Target, a bacterial MSMEG_0570 family protein: MPEMTFTVRWPDGDVEHCYSPSLVVHDHLQVGHRYTVQDFVDRSTAALTIASERVRVRYGFACTSSAATQEQIRRSAAAHAPTDVVEVLRMHPPLPVEVTR

Starting nanobody (VHH): EVQLVESGGGVVQPGGSLRLSCAASGFLSDILFLYWYRQAAGIERELIASIFEDGMTVYVDSVKGRFTISRDNSENTMYLQMNSLRAEDTGLYYCAAETSDDDDPEYFGGPAYWGQGTLVTVSS

Computed backbone of the complex, before any changes:
Amino acid sequence: MPEMTFTVRWPDGDVEHCYSPSLVVHDHLQVGHRYTVQDFVDRSTAALTIASERVRVRYGFACTSSAATQEQIRRSAAAHAPTDVVEVLRMHPPLPVEVTR
Amino acid sequence: EVQLVESGGGVVQPGGSLRLSCAASGFLSDILFLYWYRQAAGIERELIASIFEDGMTVYVDSVKGRFTISRDNSENTMYLQMNSLRAEDTGLYYCAAETSDDDDPEYFGGPAYWGQGTLVTVSS
């Protein structure tokens, strides 16, 4: 089961590491991009919901790590205005090079 | 042979509606996940809607309440009903699929099967 981390810088400069049980985050976030806090929360929630469902459908287990990451992000986001800026610093592992569109 | 074919794209005014279709053919295994991706000019492709084998749906917030994904298993077709269209919805729309025979297509950078896209243009 592939897993990934994505690392962001919050508006106050704080750097936070986030875990996903699925590479689907690459479909919603891009390294080096800046998002409003609200947009980042929306994108990460959508990605982590899909990640949780992929785990459940393929493996038959509830994915508590996806829910924990969603809560982690929600808590950090609450300290900032929804229009403030979050920057995606890193996503590891990267997508394989043969998959580009 | 295995194919996903999108249709239903076109030109529409802001506030209008379109219904996209994705017809799947030649699949030997169950389709577990179906997706709609959107790519606007100069922007990376983004996943906007998903429907799972059990009927669960996931949307990005920018389309929630305006777009509805559905699937018709008897016709092996997925739909995207797009209402209240806005200029920022302009782009190339792709359907994509994962099957029960794929080990984990996300390890390979995304779904194993893709259509060629259908263009949606929202302009006055």

The site centres on a target helix bearing nonpolar Ala46, Ile50 and Val57 beside charged Glu53, Arg54 and Arg58, with Asp27, His28 and the terminal loops nearby. Numbering is sequential along each chain, not by an antibody scheme. Every structure and binding outcome here is computed rather than measured. The starting nanobody is the current lead at the outset.

In trial 1, predicted affinity after T99M, D102E and E106W stands far below that of the current lead. The backbones of binder Thr99 and Asp102 originally hydrogen-bond to target Arg58, and binder Glu106 forms a salt bridge with target Arg54. The variant cannot be placed reliably, so the cause is unresolved.

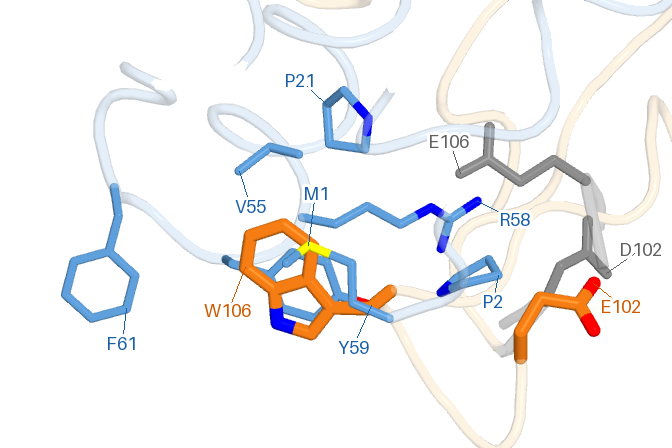
E106W and D102E near target Pro2, Arg58 and Tyr59, with old side chains gray, new ones orange and target residues blue. Here and below, any dashes link polar atoms that lie close in one sampled model; the text follows the consensus of the predictions, so the two can differ.

For trial 2 (M56K, T99D, P105D), the affinity prediction is a decline from the current lead. Binder Met56 lies against target Glu53, and binder Thr99 and Pro105 adjoin target Arg58. The new charges look complementary, yet no dependable binding mode emerges.

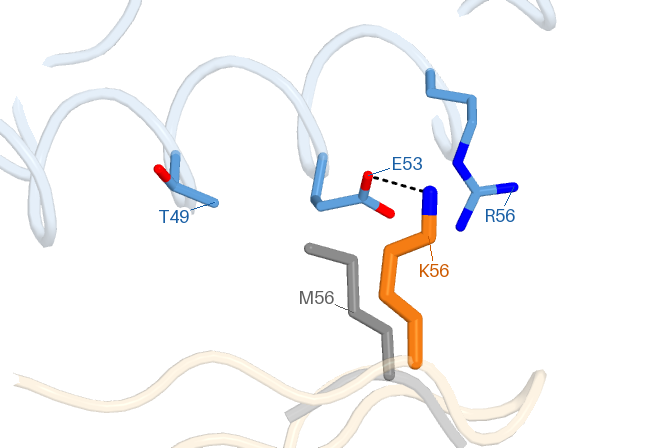
M56K beside target Thr49, Glu53 and Arg56.

If the trial 3 pair, M56K and T99D, is tested, it is expected to come out far behind the current lead. The placement is again uncertain. P105D is thus unnecessary for the preceding loss, and offering opposite charges to target Glu53 and Arg58 does not suffice here.

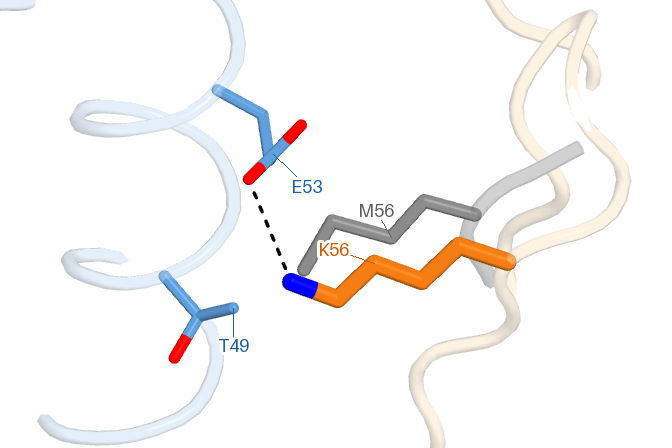
M56K with target Thr49 and Glu53.

Should F33N, Y35Q and E106S be made (trial 4), recognition is predicted to deteriorate sharply. All three original binder residues engage target Arg54, through packing, a hydrogen bond and a salt bridge respectively. Smaller polar groups probably leave that arginine poorly supported, though there is no trustworthy complex to inspect.

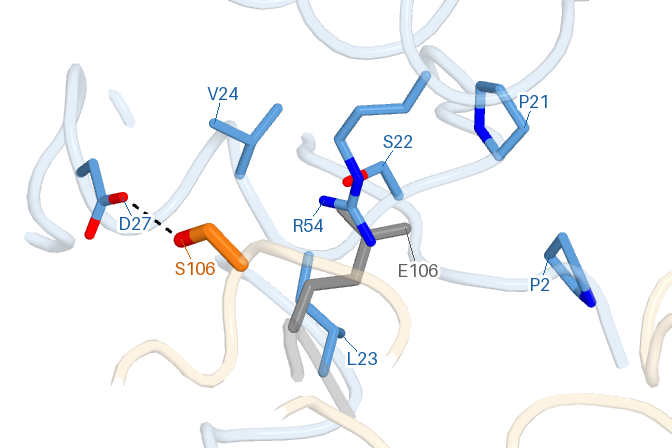
E106S among target Pro2, Ser22, Leu23 and Arg54.

In trial 5, the computed effect of E53D, D54N and F108Y on binding is favorable. Binder Asp53 gains a salt bridge to target Arg56, despite lying near target Glu53, while neutral binder Asn54 removes a like-charge pairing with that glutamate. Binder Tyr108, like the phenylalanine, makes only glancing contact. Better charge placement may explain the gain, and this variant becomes the current lead.

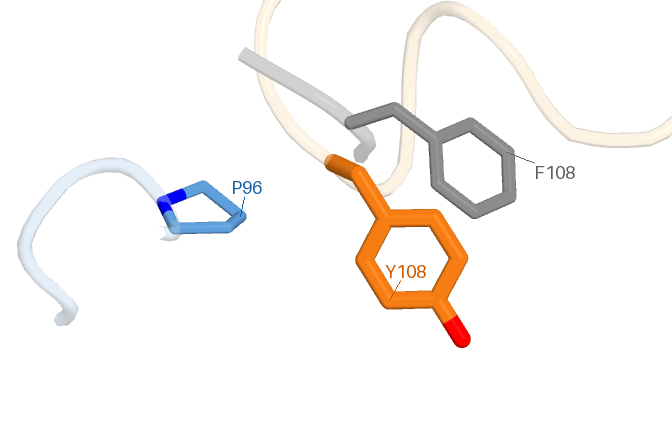
F108Y beside target Pro96.

Carrying F33L, S50V and Y107F (trial 6), the modelled complex appears less stable than the current lead. Binder Phe33 rests on target Glu53, Arg54 and Val57, whereas binder Ser50 and Tyr107 hardly reach the target. Loss of the Phe33 ring is a plausible cause, but the variant's geometry is uncertain.

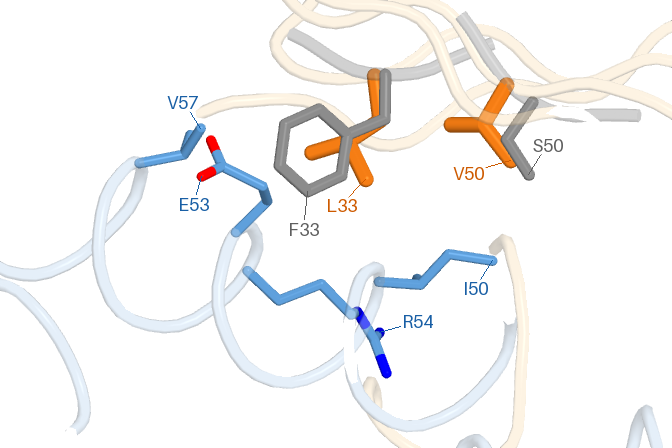
F33L and S50V facing target Ile50, Glu53, Arg54 and Val57.

In trial 7, predicted affinity after Y35E, S100Y and G109Y falls well below that of the current lead. The replacements remove binder Tyr35, a hydrogen-bond partner of target Arg54, and add rings at two lightly contacting CDR3 positions. Crowding is possible, although no reliable structure confirms it.

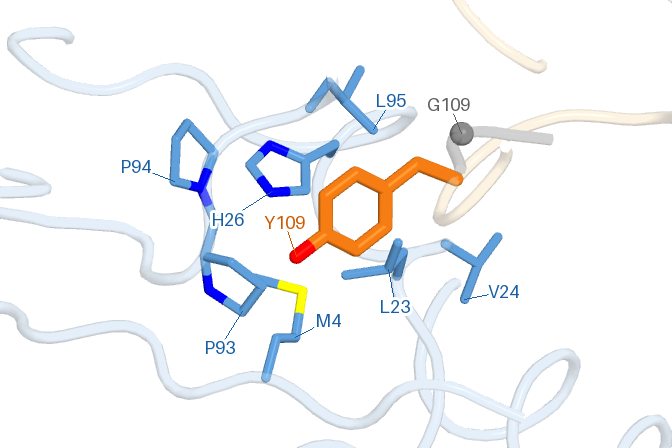
G109Y among target Leu23, His26, Pro94 and Leu95.

For trial 8 (F33Y, E106W), the prediction is a steep decline in affinity from the current lead, with no settled orientation. Tryptophan cannot reproduce the salt bridge from binder Glu106 to target Arg54, and a hydroxyl may fit poorly where binder Phe33 meets the helix. Their effects cannot be separated.

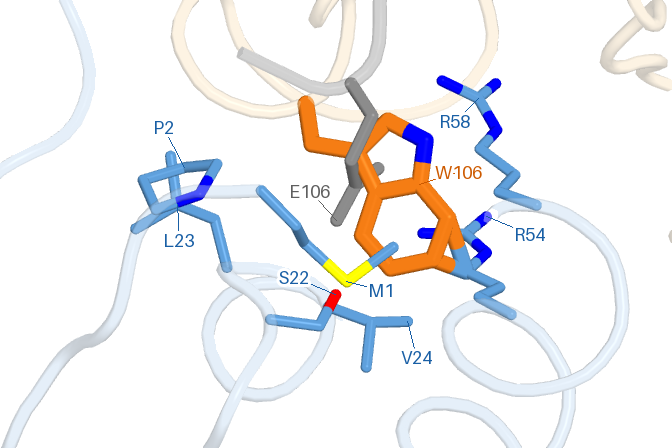
E106W near target Met1, Ser22 and Arg54.

If L32Y, S100T and E106R are tested (trial 9), they are expected to come out ahead of the current lead. Binder Tyr32 keeps the contact with target Val57, which binder Thr100 now grazes. Binder residue 106 gives up its bonds to target Ser22 and Arg54 and only brushes target Glu98 and Arg101, while the binder's own Glu98 gains packing against target Arg54. These contacts do not clearly explain the gain, but the Glu106 salt bridge is evidently dispensable here. All three replacements carry forward.

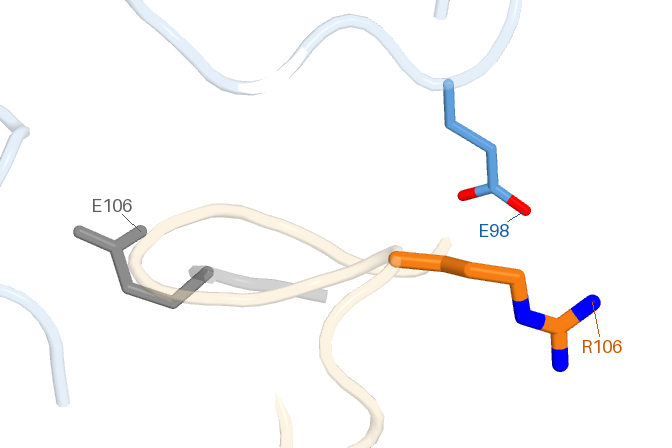
E106R beside target Glu98.

Should T100S and P105D be made (trial 10), recognition is predicted to deteriorate. Binder residue 100 loses its faint contact with target Val57, and residue 105 has no persistent partner in either form. The binder shifts and its Glu98 no longer lies against target Arg54, suggesting an indirect effect through loop shape.

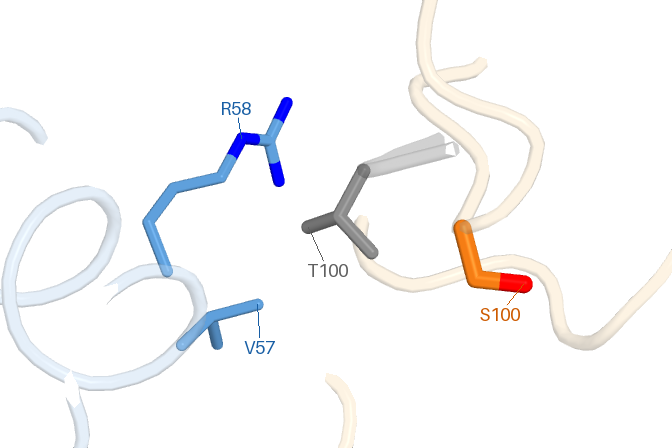
T100S near target Val57 and Arg58.

In trial 11, the computed effect of F33Q, Y108T and G109T on binding is strongly detrimental. The binder loses the Phe33 ring from the target helix and the Tyr108 ring from target Pro2, and threonine may restrict its backbone at 109. Without a credible model of the complex, these explanations remain tentative.

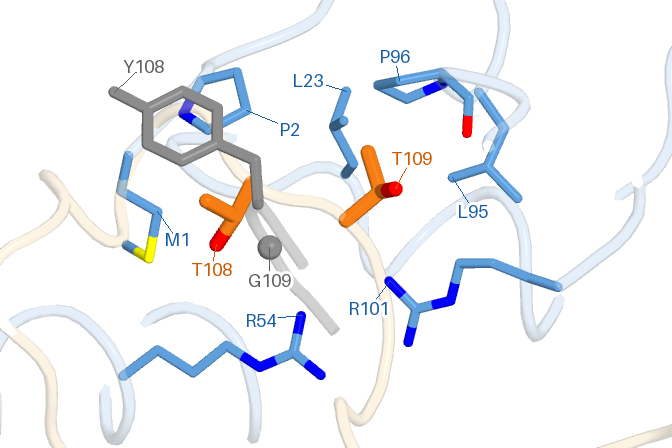
G109T and Y108T near target Pro2, Leu23, Arg54 and Pro96.

Carrying Y32L and S50V (trial 12), the modelled complex appears far more stable than the current lead. Binder Val50 sits against target Ile50, which serine scarcely reaches, while the restored Leu32 only skims target Val57. The binder resettles, gaining hydrogen bonds to target Gln30 and Asp42 and losing the one from its Tyr35 to target Arg54. The nonpolar pairing plausibly helps, although S50V is never isolated and also figures in the trial 6 loss. Both replacements are kept.

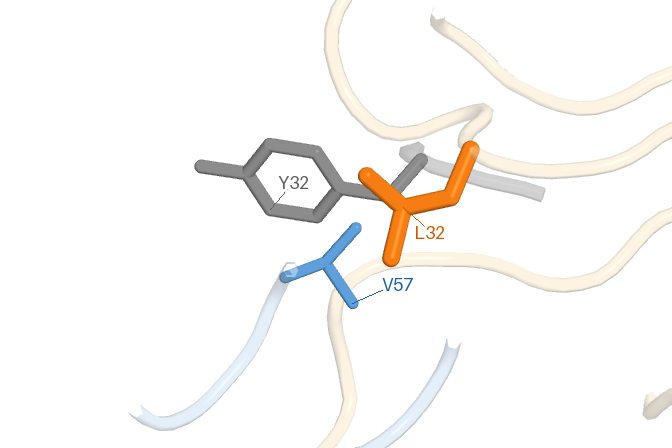
Y32L beside target Val57.

In trial 13, predicted affinity after D53N, R106E and Y108F stands far below that of the current lead, and the binding mode is undetermined. Binder Asn53 lacks the charge to pair with target Arg56. The replacements also remove binder Arg106, now resting on target Val97, and the hydroxyl of binder Tyr108. Any of these could contribute.

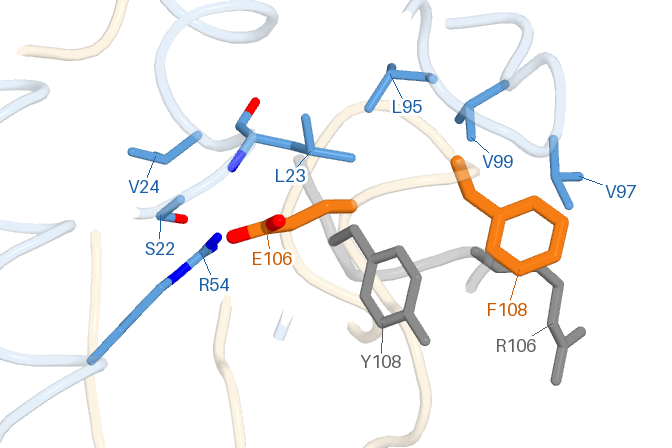
Y108F and R106E near target Leu23, Arg54 and Val97.

For trial 14 (F52R, Y59R, P111D), the affinity prediction is a large drop from the current lead. Binder Phe52 covers target Thr49, Ile50 and Glu53, whereas arginine forms a salt bridge with that glutamate and meets target Val57. The binder moves, its residues 59 and 111 lose marginal contacts, and its Asp53 parts from target Arg56. The new ion pair apparently cannot repay these losses.

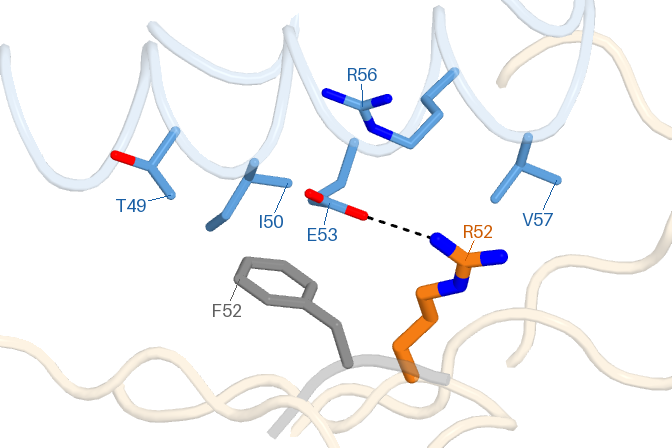
F52R among target Thr49, Ile50, Glu53 and Val57.

If F52Y, D101N and Y108H are tested (trial 15), they are expected to finish far behind the current lead. Binder Asp101 has no regular partner, so suspicion falls on the two packed rings, Phe52 and Tyr108. More polar rings may suit their largely nonpolar surroundings poorly, but the variant has no convincing placement.

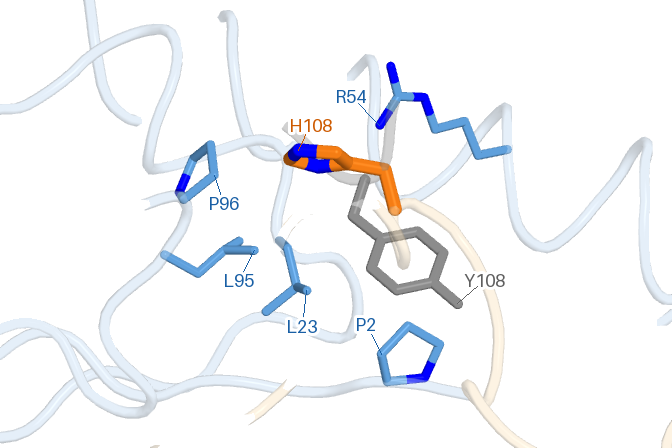
Y108H near target Pro2, Leu23 and Pro96.

Should E98D and Y108D be made (trial 16), recognition is predicted to worsen greatly. Binder Asp98 retains the salt bridge to target Arg54 but not the packing. Binder Asp108 loses the tyrosine's close fit against target Pro2, Leu23 and Pro96, and the backbone hydrogen bonds from binder residues 108 and 109 to that arginine disappear. Charge pairing alone seems insufficient.

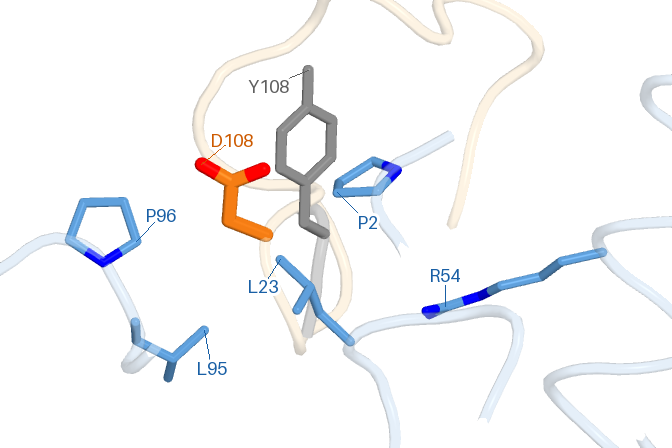
Y108D with target Pro2, Leu23, Arg54 and Pro96.

In trial 17, the computed effect of F52Q, G109I and G110Y on binding is severely detrimental. Binder Ile109 and Tyr110 find new packing around target Asp27 and the C-terminal loop. However, the binder shifts, its residue 109 loses the hydrogen bond to target Arg54, and its Gln52 bonds to target Glu53 but leaves Thr49 and Ile50. The added bulk may displace more valuable contacts.

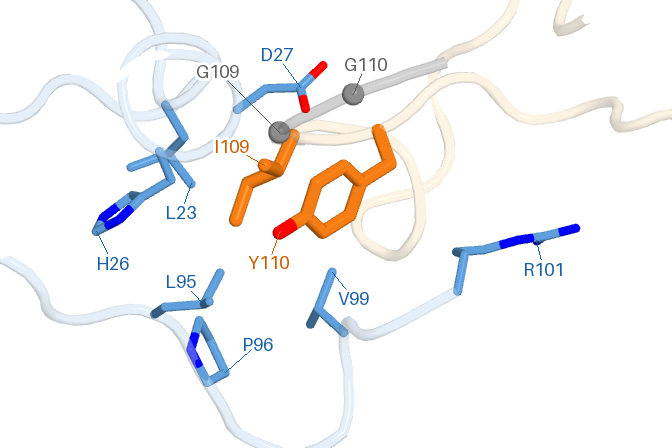
G109I and G110Y among target Leu23, Asp27, Pro96 and Val99.

Carrying F33V and E98D (trial 18), the modelled complex appears far less stable than the current lead. Binder Val33 keeps only a trace of contact with target Val57, and binder Asp98 again pairs with target Arg54 without packing against it. The binder shifts, probably because the shorter side chains no longer support the helix.

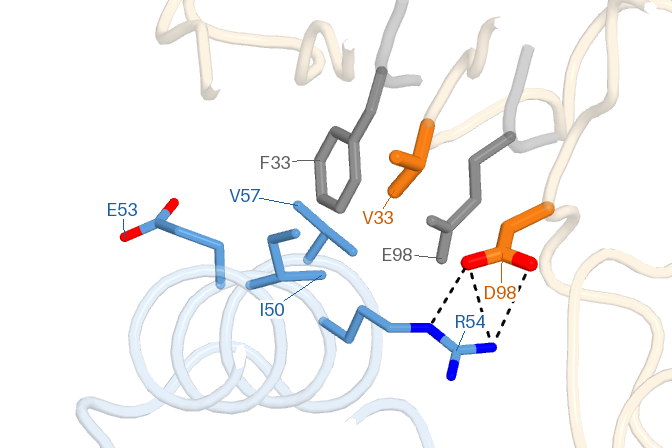
F33V and E98D facing target Ile50, Glu53, Arg54 and Val57.

The best design overall comes from trial 12. It carries S50V, E53D, D54N, S100T, E106R and F108Y, has a confidently modelled interface, and is predicted to bind far better than the starting nanobody.

Final sequence: EVQLVESGGGVVQPGGSLRLSCAASGFLSDILFLYWYRQAAGIERELIAVIFDNGMTVYVDSVKGRFTISRDNSENTMYLQMNSLRAEDTGLYYCAAETTDDDDPRYYGGPAYWGQGTLVTVSS

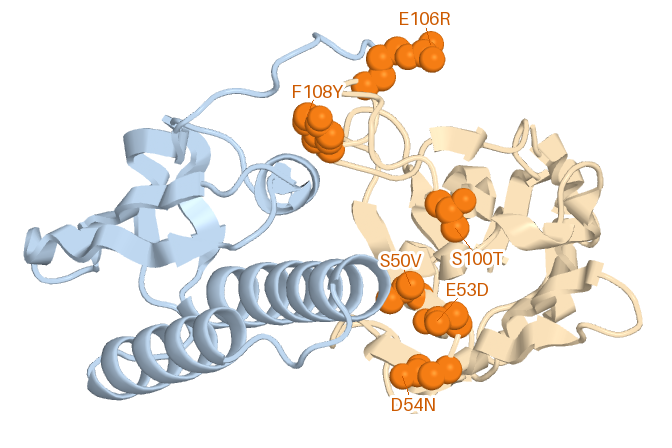
The final complex, with the target pale blue, the binder pale orange and side chains that differ from the start as orange spheres.

The predictions favor a binder that covers the target helix from Ala46 to Val57 with nonpolar side chains: phenylalanine at 33 and 52, valine at 50 and 58, and methionine at 56. They favor holding target Arg54 with the full length of binder Glu98 and the backbones of Tyr108 and Gly109, with the tyrosine against target Pro2, Leu23 and Pro96. Around this core, binder Asp53 and Asp102 pair with target Arg56 and Arg58, binder Tyr37 and Glu44 hydrogen-bond to target Asp27 and Gln30, and binder Arg106 rests on target Val97.

Because the replacements come in groups, preferences at single positions are inferences. With that caveat, the predictions argue against shrinking the binder's rings at 33, 52 and 108 or replacing them with more polar groups, shortening Glu98, enlarging Gly109, and trading packing for a seemingly complementary charge.